Nanobody mutants against ribosome-binding factor A: questions on the interface

The target is ribosome-binding factor A from Candidatus Niyogibacteria, a member of a bacterial protein family that helps the small ribosomal subunit mature. The binder is a nanobody. Residues are numbered sequentially along each chain as shown.

Target: MANAKRSERAQTLILKLAADFIERDINPKETVTTVTRVELSPGMKEARVFISVWPDSREPEVLGLLKEAKRDFYEYMKKNFKIKYMPVFDFKADGGERARQKIEEILKNSK

Starting nanobody, the first template: QVQLVETGGGLVQAGGSLRLSCAASGSLSNIRGMGWFRQAPGKEREFVATILLSGGTTYYADSVKGRFTISRDNGKNMVYLQMHSLKPEDTAIYYCAASLRYKYDPADAYDYWGQGTQVTVSS

Predicted complex (target, then binder):
Amino acid sequence: MANAKRSERAQTLILKLAADFIERDINPKETVTTVTRVELSPGMKEARVFISVWPDSREPEVLGLLKEAKRDFYEYMKKNFKIKYMPVFDFKADGGERARQKIEEILKNSK
Amino acid sequence: QVQLVETGGGLVQAGGSLRLSCAASGSLSNIRGMGWFRQAPGKEREFVATILLSGGTTYYADSVKGRFTISRDNGKNMVYLQMHSLKPEDTAIYYCAASLRYKYDPADAYDYWGQGTQVTVSS
Repeated sequence: MANAKRSERAQTLILKLAADFIERDINPKETVTTVTRVELSPGMKEARVFISVWPDSREPEVLGLLKEAKRDFYEYMKKNFKIKYMPVFDFKADGGERARQKIEEILKNSK
Repeated sequence: QVQLVETGGGLVQAGGSLRLSCAASGSLSNIRGMGWFRQAPGKEREFVATILLSGGTTYYADSVKGRFTISRDNGKNMVYLQMHSLKPEDTAIYYCAASLRYKYDPADAYDYWGQGTQVTVSS
């Protein structure tokens, strides 16, 4: 049974690999997609990968592209994430993190 | 290993219609999207439209939305661009392109290109 530190390391690696996949294969021009966090179920059977997309009007599009790419993402993870039992992946919008990021962008641009 | 051949270009008056066709052959199993780009003289190649082959989802550049329709014929490896309400600014060489990726609008995401077909819209 994985302890909290092992689960945290798995979440961090899944986050990095998902971010790399999105940047290379998914993200359209003039958008910023951030993988904000990963939730793992007990025994790492399921992984929810949360994203935030800017501008937020493009978020349904990015989620749609990820839905079409679900099998390819699973195969990518099989090659790059060394684990005995691969979780089932699901991509979700992170509404709270997107709101925080929008606030931060507004503050940076008001300089 | 993938060949793309465009047909259907030509001269048309403003407000007119044309239909471009792209025939794909070769090793097609890894292609995720097919689409159209265009390049006017002195300008960079720009995205026009793409269709994703798994789900049939379509994407359009803002400049062509509502006027152009991309479609495919599943059984014949054909992709079409139906163009209506053509404007002089639509004048360009139109290229069929195929991608191994899901991102659709940067030209460098496309691995295979046709030779292009000229579309000229007179005012």

The site is mostly helical, with a short loop at N27, P28 and K29. Acidic residues (E23, D25, E61, E68, D72) dominate it, basic ones (R24, K29, R58) lie among them, and I26, L65 and A69 offer nonpolar surface. Three binder loops meet it: the first through R32, the second through residues 52 to 59, the third through residues 101 to 106. Every structure and every binding outcome below is computed, not measured. "The template" always means the best-ranked design so far, from which each mutant is made.

1. Y59 closes the second loop of the binder, lying against the target's E61 and L65. Would a mutant carrying Y59->S outcompete the template? No, the prediction is that it loses, and the template stays. S59 only just reaches E61, although the backbone of T57 gains a hydrogen bond to E68. Probably the small, polar serine covers too little of L65.

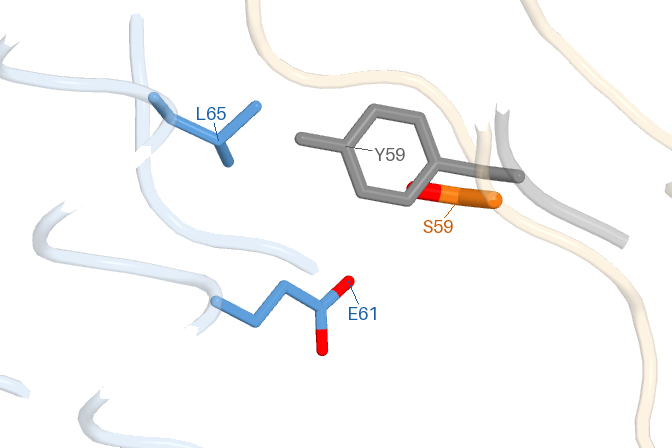
Close-up of Y59S, with the old side chain gray, the new one orange, and the target's E61 and L65 blue. The close-ups each come from a single predicted structure, whose polar contacts are dashed; the text follows the consensus of the predictions, so the two can differ.

2. In the third loop, D105 lies against target residues P28 and K29 and its side chain hydrogen-bonds to the backbone of K29; its neighbor P106 also rests on K29. Does the double mutation D105->A, P106->M give a better or a worse binder? A far worse one, by prediction, so the template is kept. M106 still covers K29, but A105 hardly meets it and has lost the hydrogen bond. Removing a negative charge beside a lysine may be the cost, though the pair cannot be separated here.

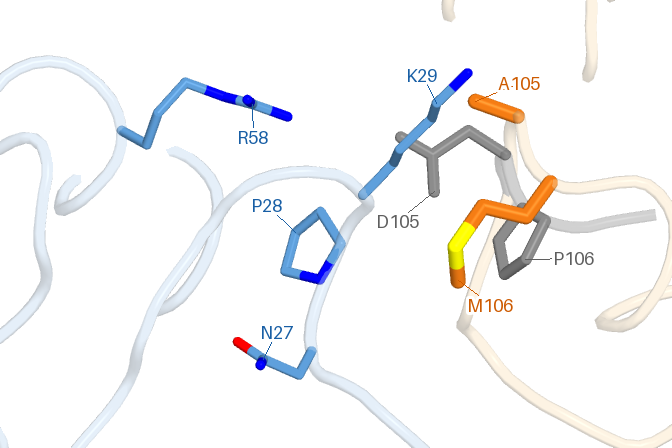
Close-up of D105A and P106M, with the target's N27, P28, K29 and R58.

3. Y102 sits mid-loop and is the binder's busiest residue. Its backbone pairs with that of D25, its ring lies against I26, E68, A69 and D72, and its side chain hydrogen-bonds to D72 and to the backbone of E68. How should the Y102->N mutant rank against the template? Far below it, the model predicts, and the template is unchanged. The placement of N102 is too uncertain for its contacts to be read. A plausible reason is that asparagine is small and has no aromatic ring to cover this surface.

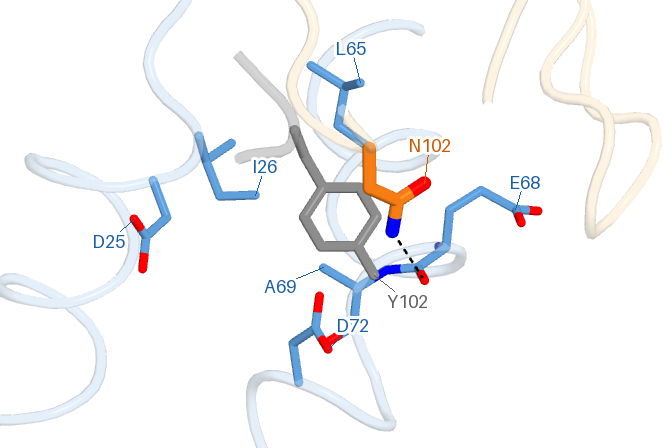
Close-up of Y102N, with the target's D25, I26, L65, E68, A69 and D72.

4. Now take two neighbors together: R101, which lies against D25, and Y102, with the contacts just described. Would the mutant with R101->W and Y102->H outcompete the template? It is predicted to lose by a wide margin, and the template stands. Neither new side chain is placed reliably, so the contacts explain nothing directly. One likely factor is that tryptophan gives up the positive charge that faced D25.

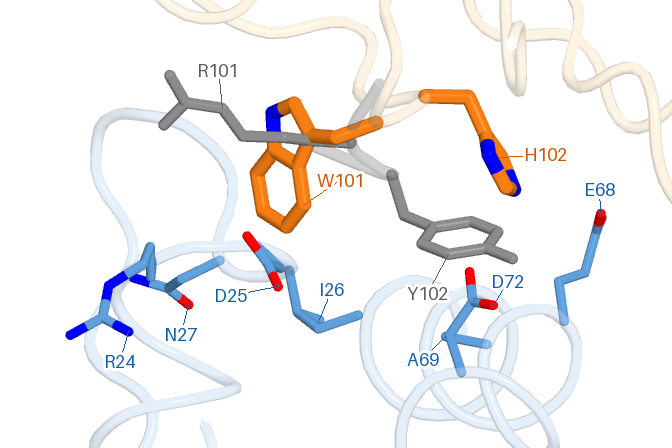
Close-up of R101W and Y102H, laid onto the earlier design's pose, with the target's R24, D25, I26, N27, E68, A69 and D72.

5. Y104, further along the third loop, lies against P28, E61 and L65 and hydrogen-bonds to R58 and E61. Does Y104->T make a better or a worse binder? A far worse one is predicted; the template remains. The position of T104 cannot be trusted, so its contacts are unknown. Threonine's small, partly polar side chain probably covers L65 poorly.

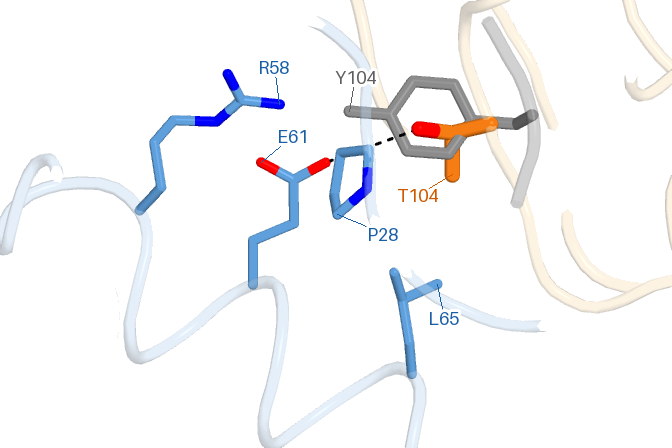
Close-up of Y104T, with the target's P28, R58, E61 and L65.

6. T57, in the second loop, makes a single hydrogen bond to E68. Where does the T57->Y mutant rank? Below the template, according to the prediction, so the mutation is dropped. Y57 lies against E68 but no longer hydrogen-bonds to it. The larger ring seems not to repay the lost polar contact.

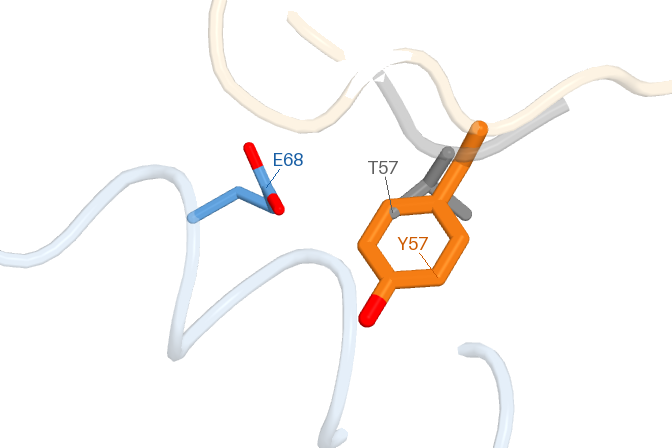
Close-up of T57Y, with the target's E68.

7. G33, in the first loop next to R32, has no steady contact with the target. Would G33->I outcompete the template? Yes, the prediction favors it, and the G33->I mutant becomes the new template. I33 does not touch the target either. Elsewhere, L52 now reaches L65, K103 forms a salt bridge with E23, and the backbone of D105 pairs with that of K29. In exchange, G55 and T57 lose their hydrogen bonds to E68, and D105 leaves P28. Any benefit must therefore be indirect, and these contacts do not settle its cause.

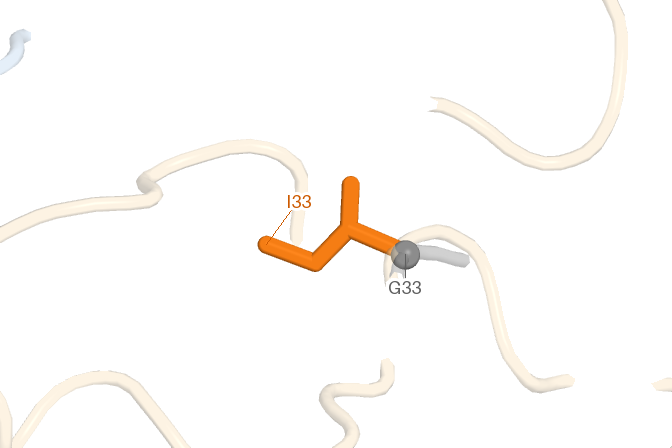
Close-up of G33I, where no target residue is close enough to be drawn.

8. In this template D105 lies against K29 and pairs with it backbone to backbone. Is the D105->E mutant a better or a worse binder? Worse, by prediction, and the template is retained. E105 still lies against K29, but the backbone pairing is gone. K103 loses its salt bridge with E23 and its contact with D25, and Y104 leaves P28; R32 touching D72 and a backbone hydrogen bond from G55 to E68 are the gains. Since the charge is unchanged, the extra length of glutamate is the likely problem.

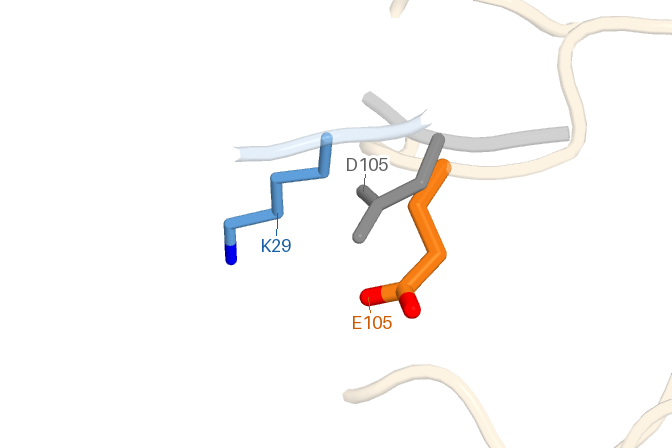
Close-up of D105E, with the target's K29.

9. Two basic residues come next. R32 forms a salt bridge with D72. K103 forms one with E23, hydrogen-bonds to that residue's backbone, pairs with the backbone of D25, and lies against D25, I26 and N27. How does the mutant with R32->I and K103->F rank? Far below the template, the model predicts, and nothing is carried forward. Neither new residue has a dependable position. The likely reason is charge: two positive side chains are removed from a strongly acidic surface, though their shares cannot be told apart.

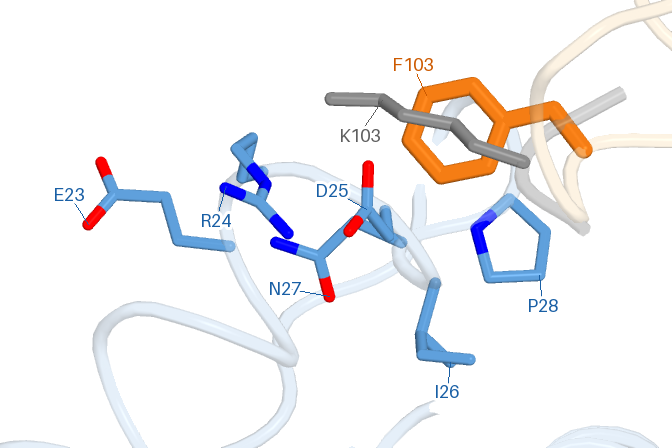
Close-up of K103F, with the target's E23, R24, D25, I26, N27 and P28.

10. R101 lies against D25 and its side chain hydrogen-bonds to the backbone of R24, though its charge also sits close to R24's like charge. Would R101->A, which removes both the attraction and the repulsion, outcompete the template? No, it is expected to lose, and the template holds. A101 still meets D25, but the hydrogen bond to R24 has gone. It seems that arginine's attraction to D25 and its hydrogen bond outweigh the nearby like charge.

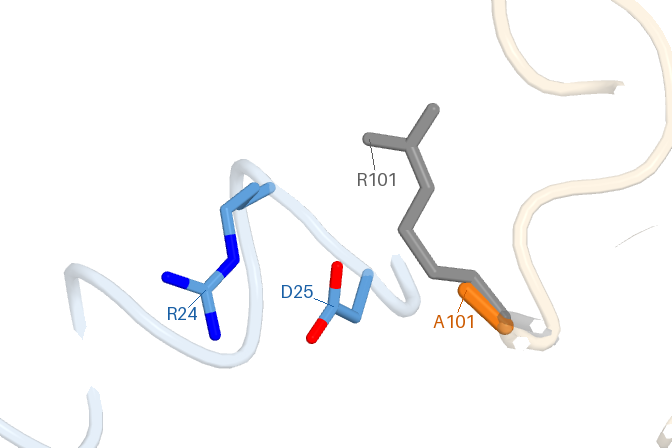
Close-up of R101A, with the target's R24 and D25.

11. P106 rests on K29 at the end of the third-loop contacts. Does P106->V give a better or a worse binder? A better one, by prediction, and this mutant becomes the template. V106 itself only grazes K29. K103 gives up its salt bridge with E23 and its packing against N27, but touches R24 and hydrogen-bonds to the backbone of N27. D105 now reaches the backbone of K29 with its side chain instead of its own backbone. Gains and losses are mixed, so the contacts do not explain the improvement.

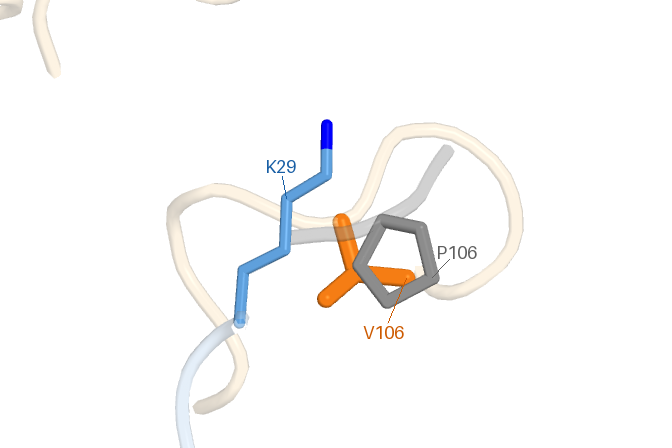
Close-up of P106V, with the target's K29.

12. K103 now hydrogen-bonds to the backbones of E23 and N27, pairs with the backbone of D25 and lies against R24, D25 and I26. Y104 keeps P28, E61 and L65, with hydrogen bonds to R58 and E61. How should the K103->R, Y104->W mutant rank? Below the template, the prediction says, so both mutations are dropped. R103 loses the backbone of E23 and the contact with R24; W104 loses P28 and R58, while D105 gains a salt bridge with R58. Arginine keeps the positive charge, so charge alone probably does not satisfy position 103, but the tryptophan may share the blame.

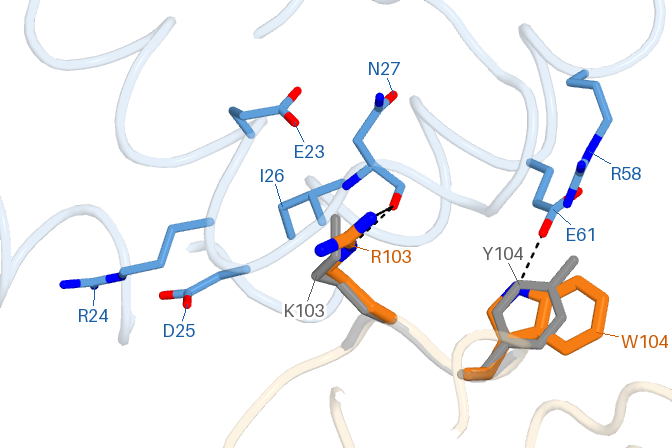
Close-up of K103R and Y104W, with the target's E23, R24, D25, I26, N27, R58 and E61.

13. S54, in the second loop, hydrogen-bonds to E68. Would S54->A outcompete the template? Plausibly not; the two are predicted to be about even, and the template stays. A54 hardly touches E68. The lost hydrogen bond apparently contributed little.

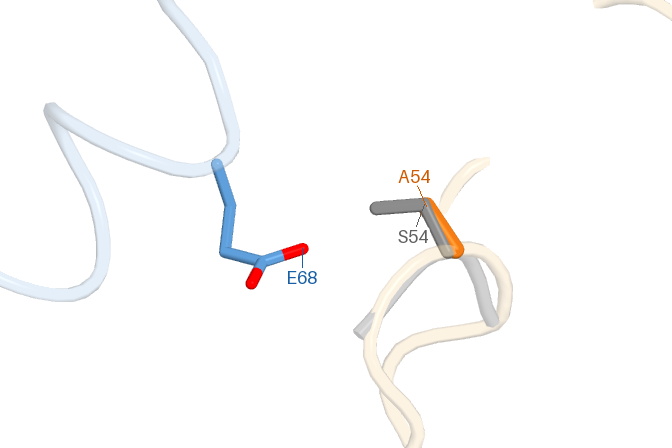
Close-up of S54A, with the target's E68.

14. Y59 still covers E61 and L65. Y102 still pairs with the backbone of D25, lies against I26, E68 and A69, and hydrogen-bonds to D72 and the backbone of E68. Is the mutant with Y59->W and Y102->H better or worse? Neither: it is modelled as comparable, and the template is not replaced. W59 keeps L65 and hydrogen-bonds to E61. H102 keeps the backbone pairing, E68 and A69, but loses I26 and both side-chain hydrogen bonds. R101 gains the backbone of R24, while L52 leaves L65 and K103 leaves R24 and D25. Both replacements are aromatic, which may help to limit the damage.

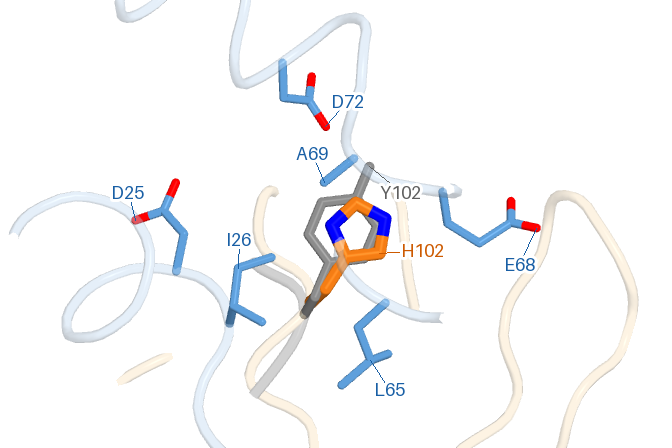
Close-up of Y102H, with the target's D25, I26, L65, E68, A69 and D72.

15. G55 offers E68 a backbone hydrogen bond, and Y104 has the contacts given in question 12. How does the mutant with G55->S and Y104->I rank? Above the template, by prediction, and it takes over as the template. S55 keeps the backbone hydrogen bond and adds another to E68. I104 touches only L65. R101 gains the backbone of R24, Y102 touches D72 and K103 meets N27, while S54 and the side chain of Y102 lose their hydrogen bonds at E68. Serine's polarity suits E68 and isoleucine's greasiness suits L65, but which mutation helps is not shown.

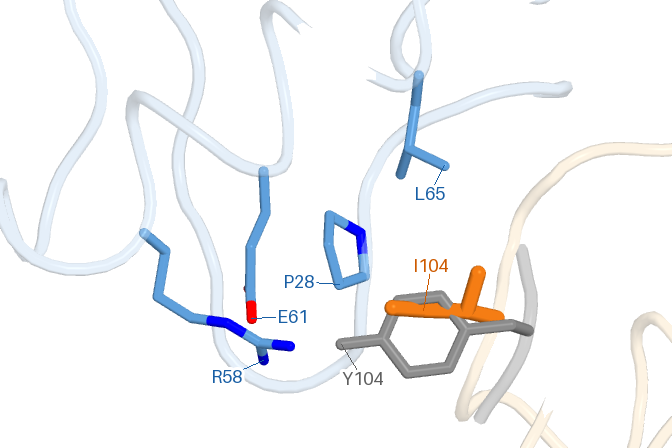
Close-up of Y104I, with the target's P28, R58, E61 and L65.

16. D105 now forms a salt bridge with R58, hydrogen-bonds to the backbone of K29 and lies against P28 and K29. Would D105->Q outcompete the template? No; a heavy loss is predicted, and the template stays. Q105 keeps only a hydrogen bond to R58. R101 loses the backbone of R24, K103 leaves N27 and I104 leaves L65. Glutamine is neutral, so it cannot replace the salt bridge, which is probably much of the cost.

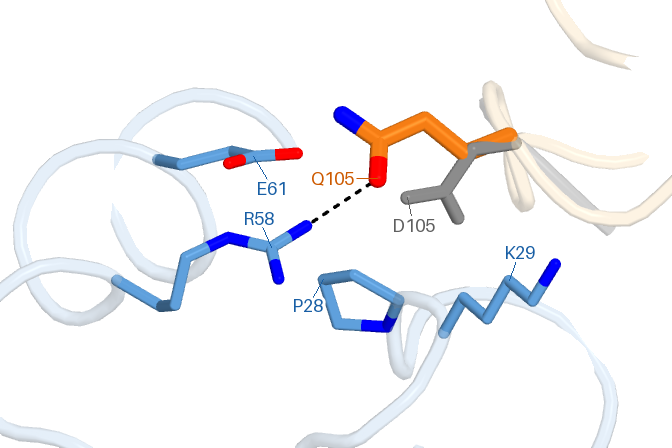
Close-up of D105Q, with the target's P28, K29, R58 and E61.

17. Y59 lies against E61 and L65; Y102 pairs with the backbone of D25, covers I26, E68, A69 and D72, and hydrogen-bonds to D72. Does Y59->F with Y102->N give a better or a worse binder? A far worse one, by prediction, and the template is kept. F59 holds both of its contacts, whereas N102 retains only the backbone pairing. S54 regains a hydrogen bond to E68 as S55 loses its backbone one. The loss of the ring at 102 is the likelier cause, in line with question 3.

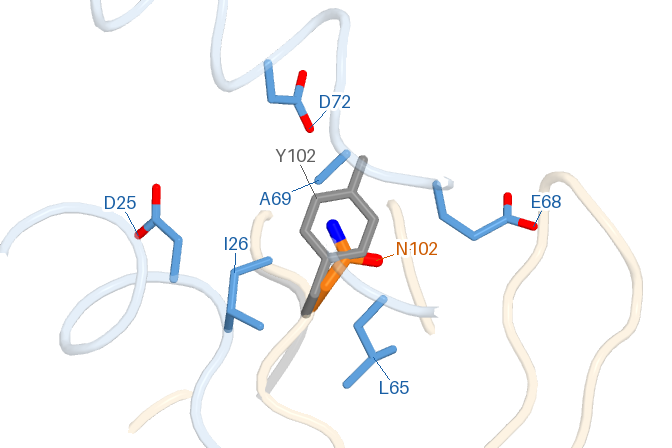
Close-up of Y102N, with the target's D25, I26, L65, E68, A69 and D72.

The best design overall is therefore the mutant from question 15, carrying G33->I, P106->V, G55->S and Y104->I. It is predicted to bind far better than the starting nanobody.

Best design: QVQLVETGGGLVQAGGSLRLSCAASGSLSNIRIMGWFRQAPGKEREFVATILLSSGTTYYADSVKGRFTISRDNGKNMVYLQMHSLKPEDTAIYYCAASLRYKIDVADAYDYWGQGTQVTVSS

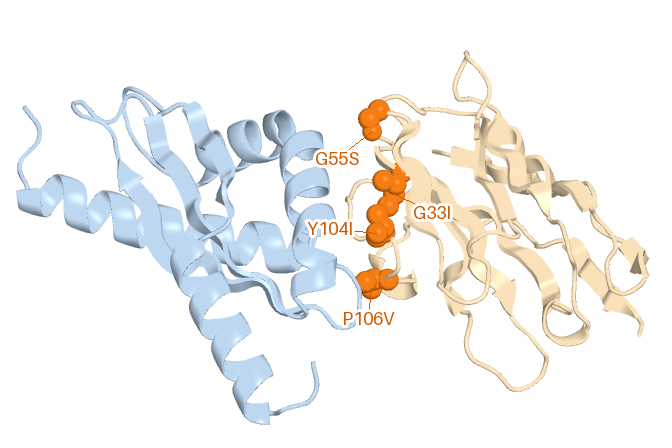
The whole complex, with the target pale blue, the binder pale orange, and the side chains that differ from the start shown as orange spheres.

What does this target want from a binder? The predictions favor a third loop that does most of the work. Position 102 wants a tyrosine over I26, E68, A69 and D72; asparagine fails there twice, while histidine is tolerated in one pairing and not in another. Position 105 wants aspartate specifically, near K29 and R58: glutamate, glutamine and, in a double mutant, alanine all fall behind. Position 101 favors arginine beside D25, and 103 appears to favor lysine among E23, D25 and N27, though its replacements were only tried in pairs.

Against L65, position 104 accepts isoleucine but not threonine, and position 59 wants a broad side chain rather than serine. Near E68, small polar residues serve at 55 and 57, while the hydroxyl at 54 looks dispensable. Isoleucine at 33 and valine at 106 are favored for reasons the contacts do not reveal. What to avoid is stripping positive charge from the acidic face, neutralizing or lengthening D105, and shrinking the side chains that cover L65 and I26.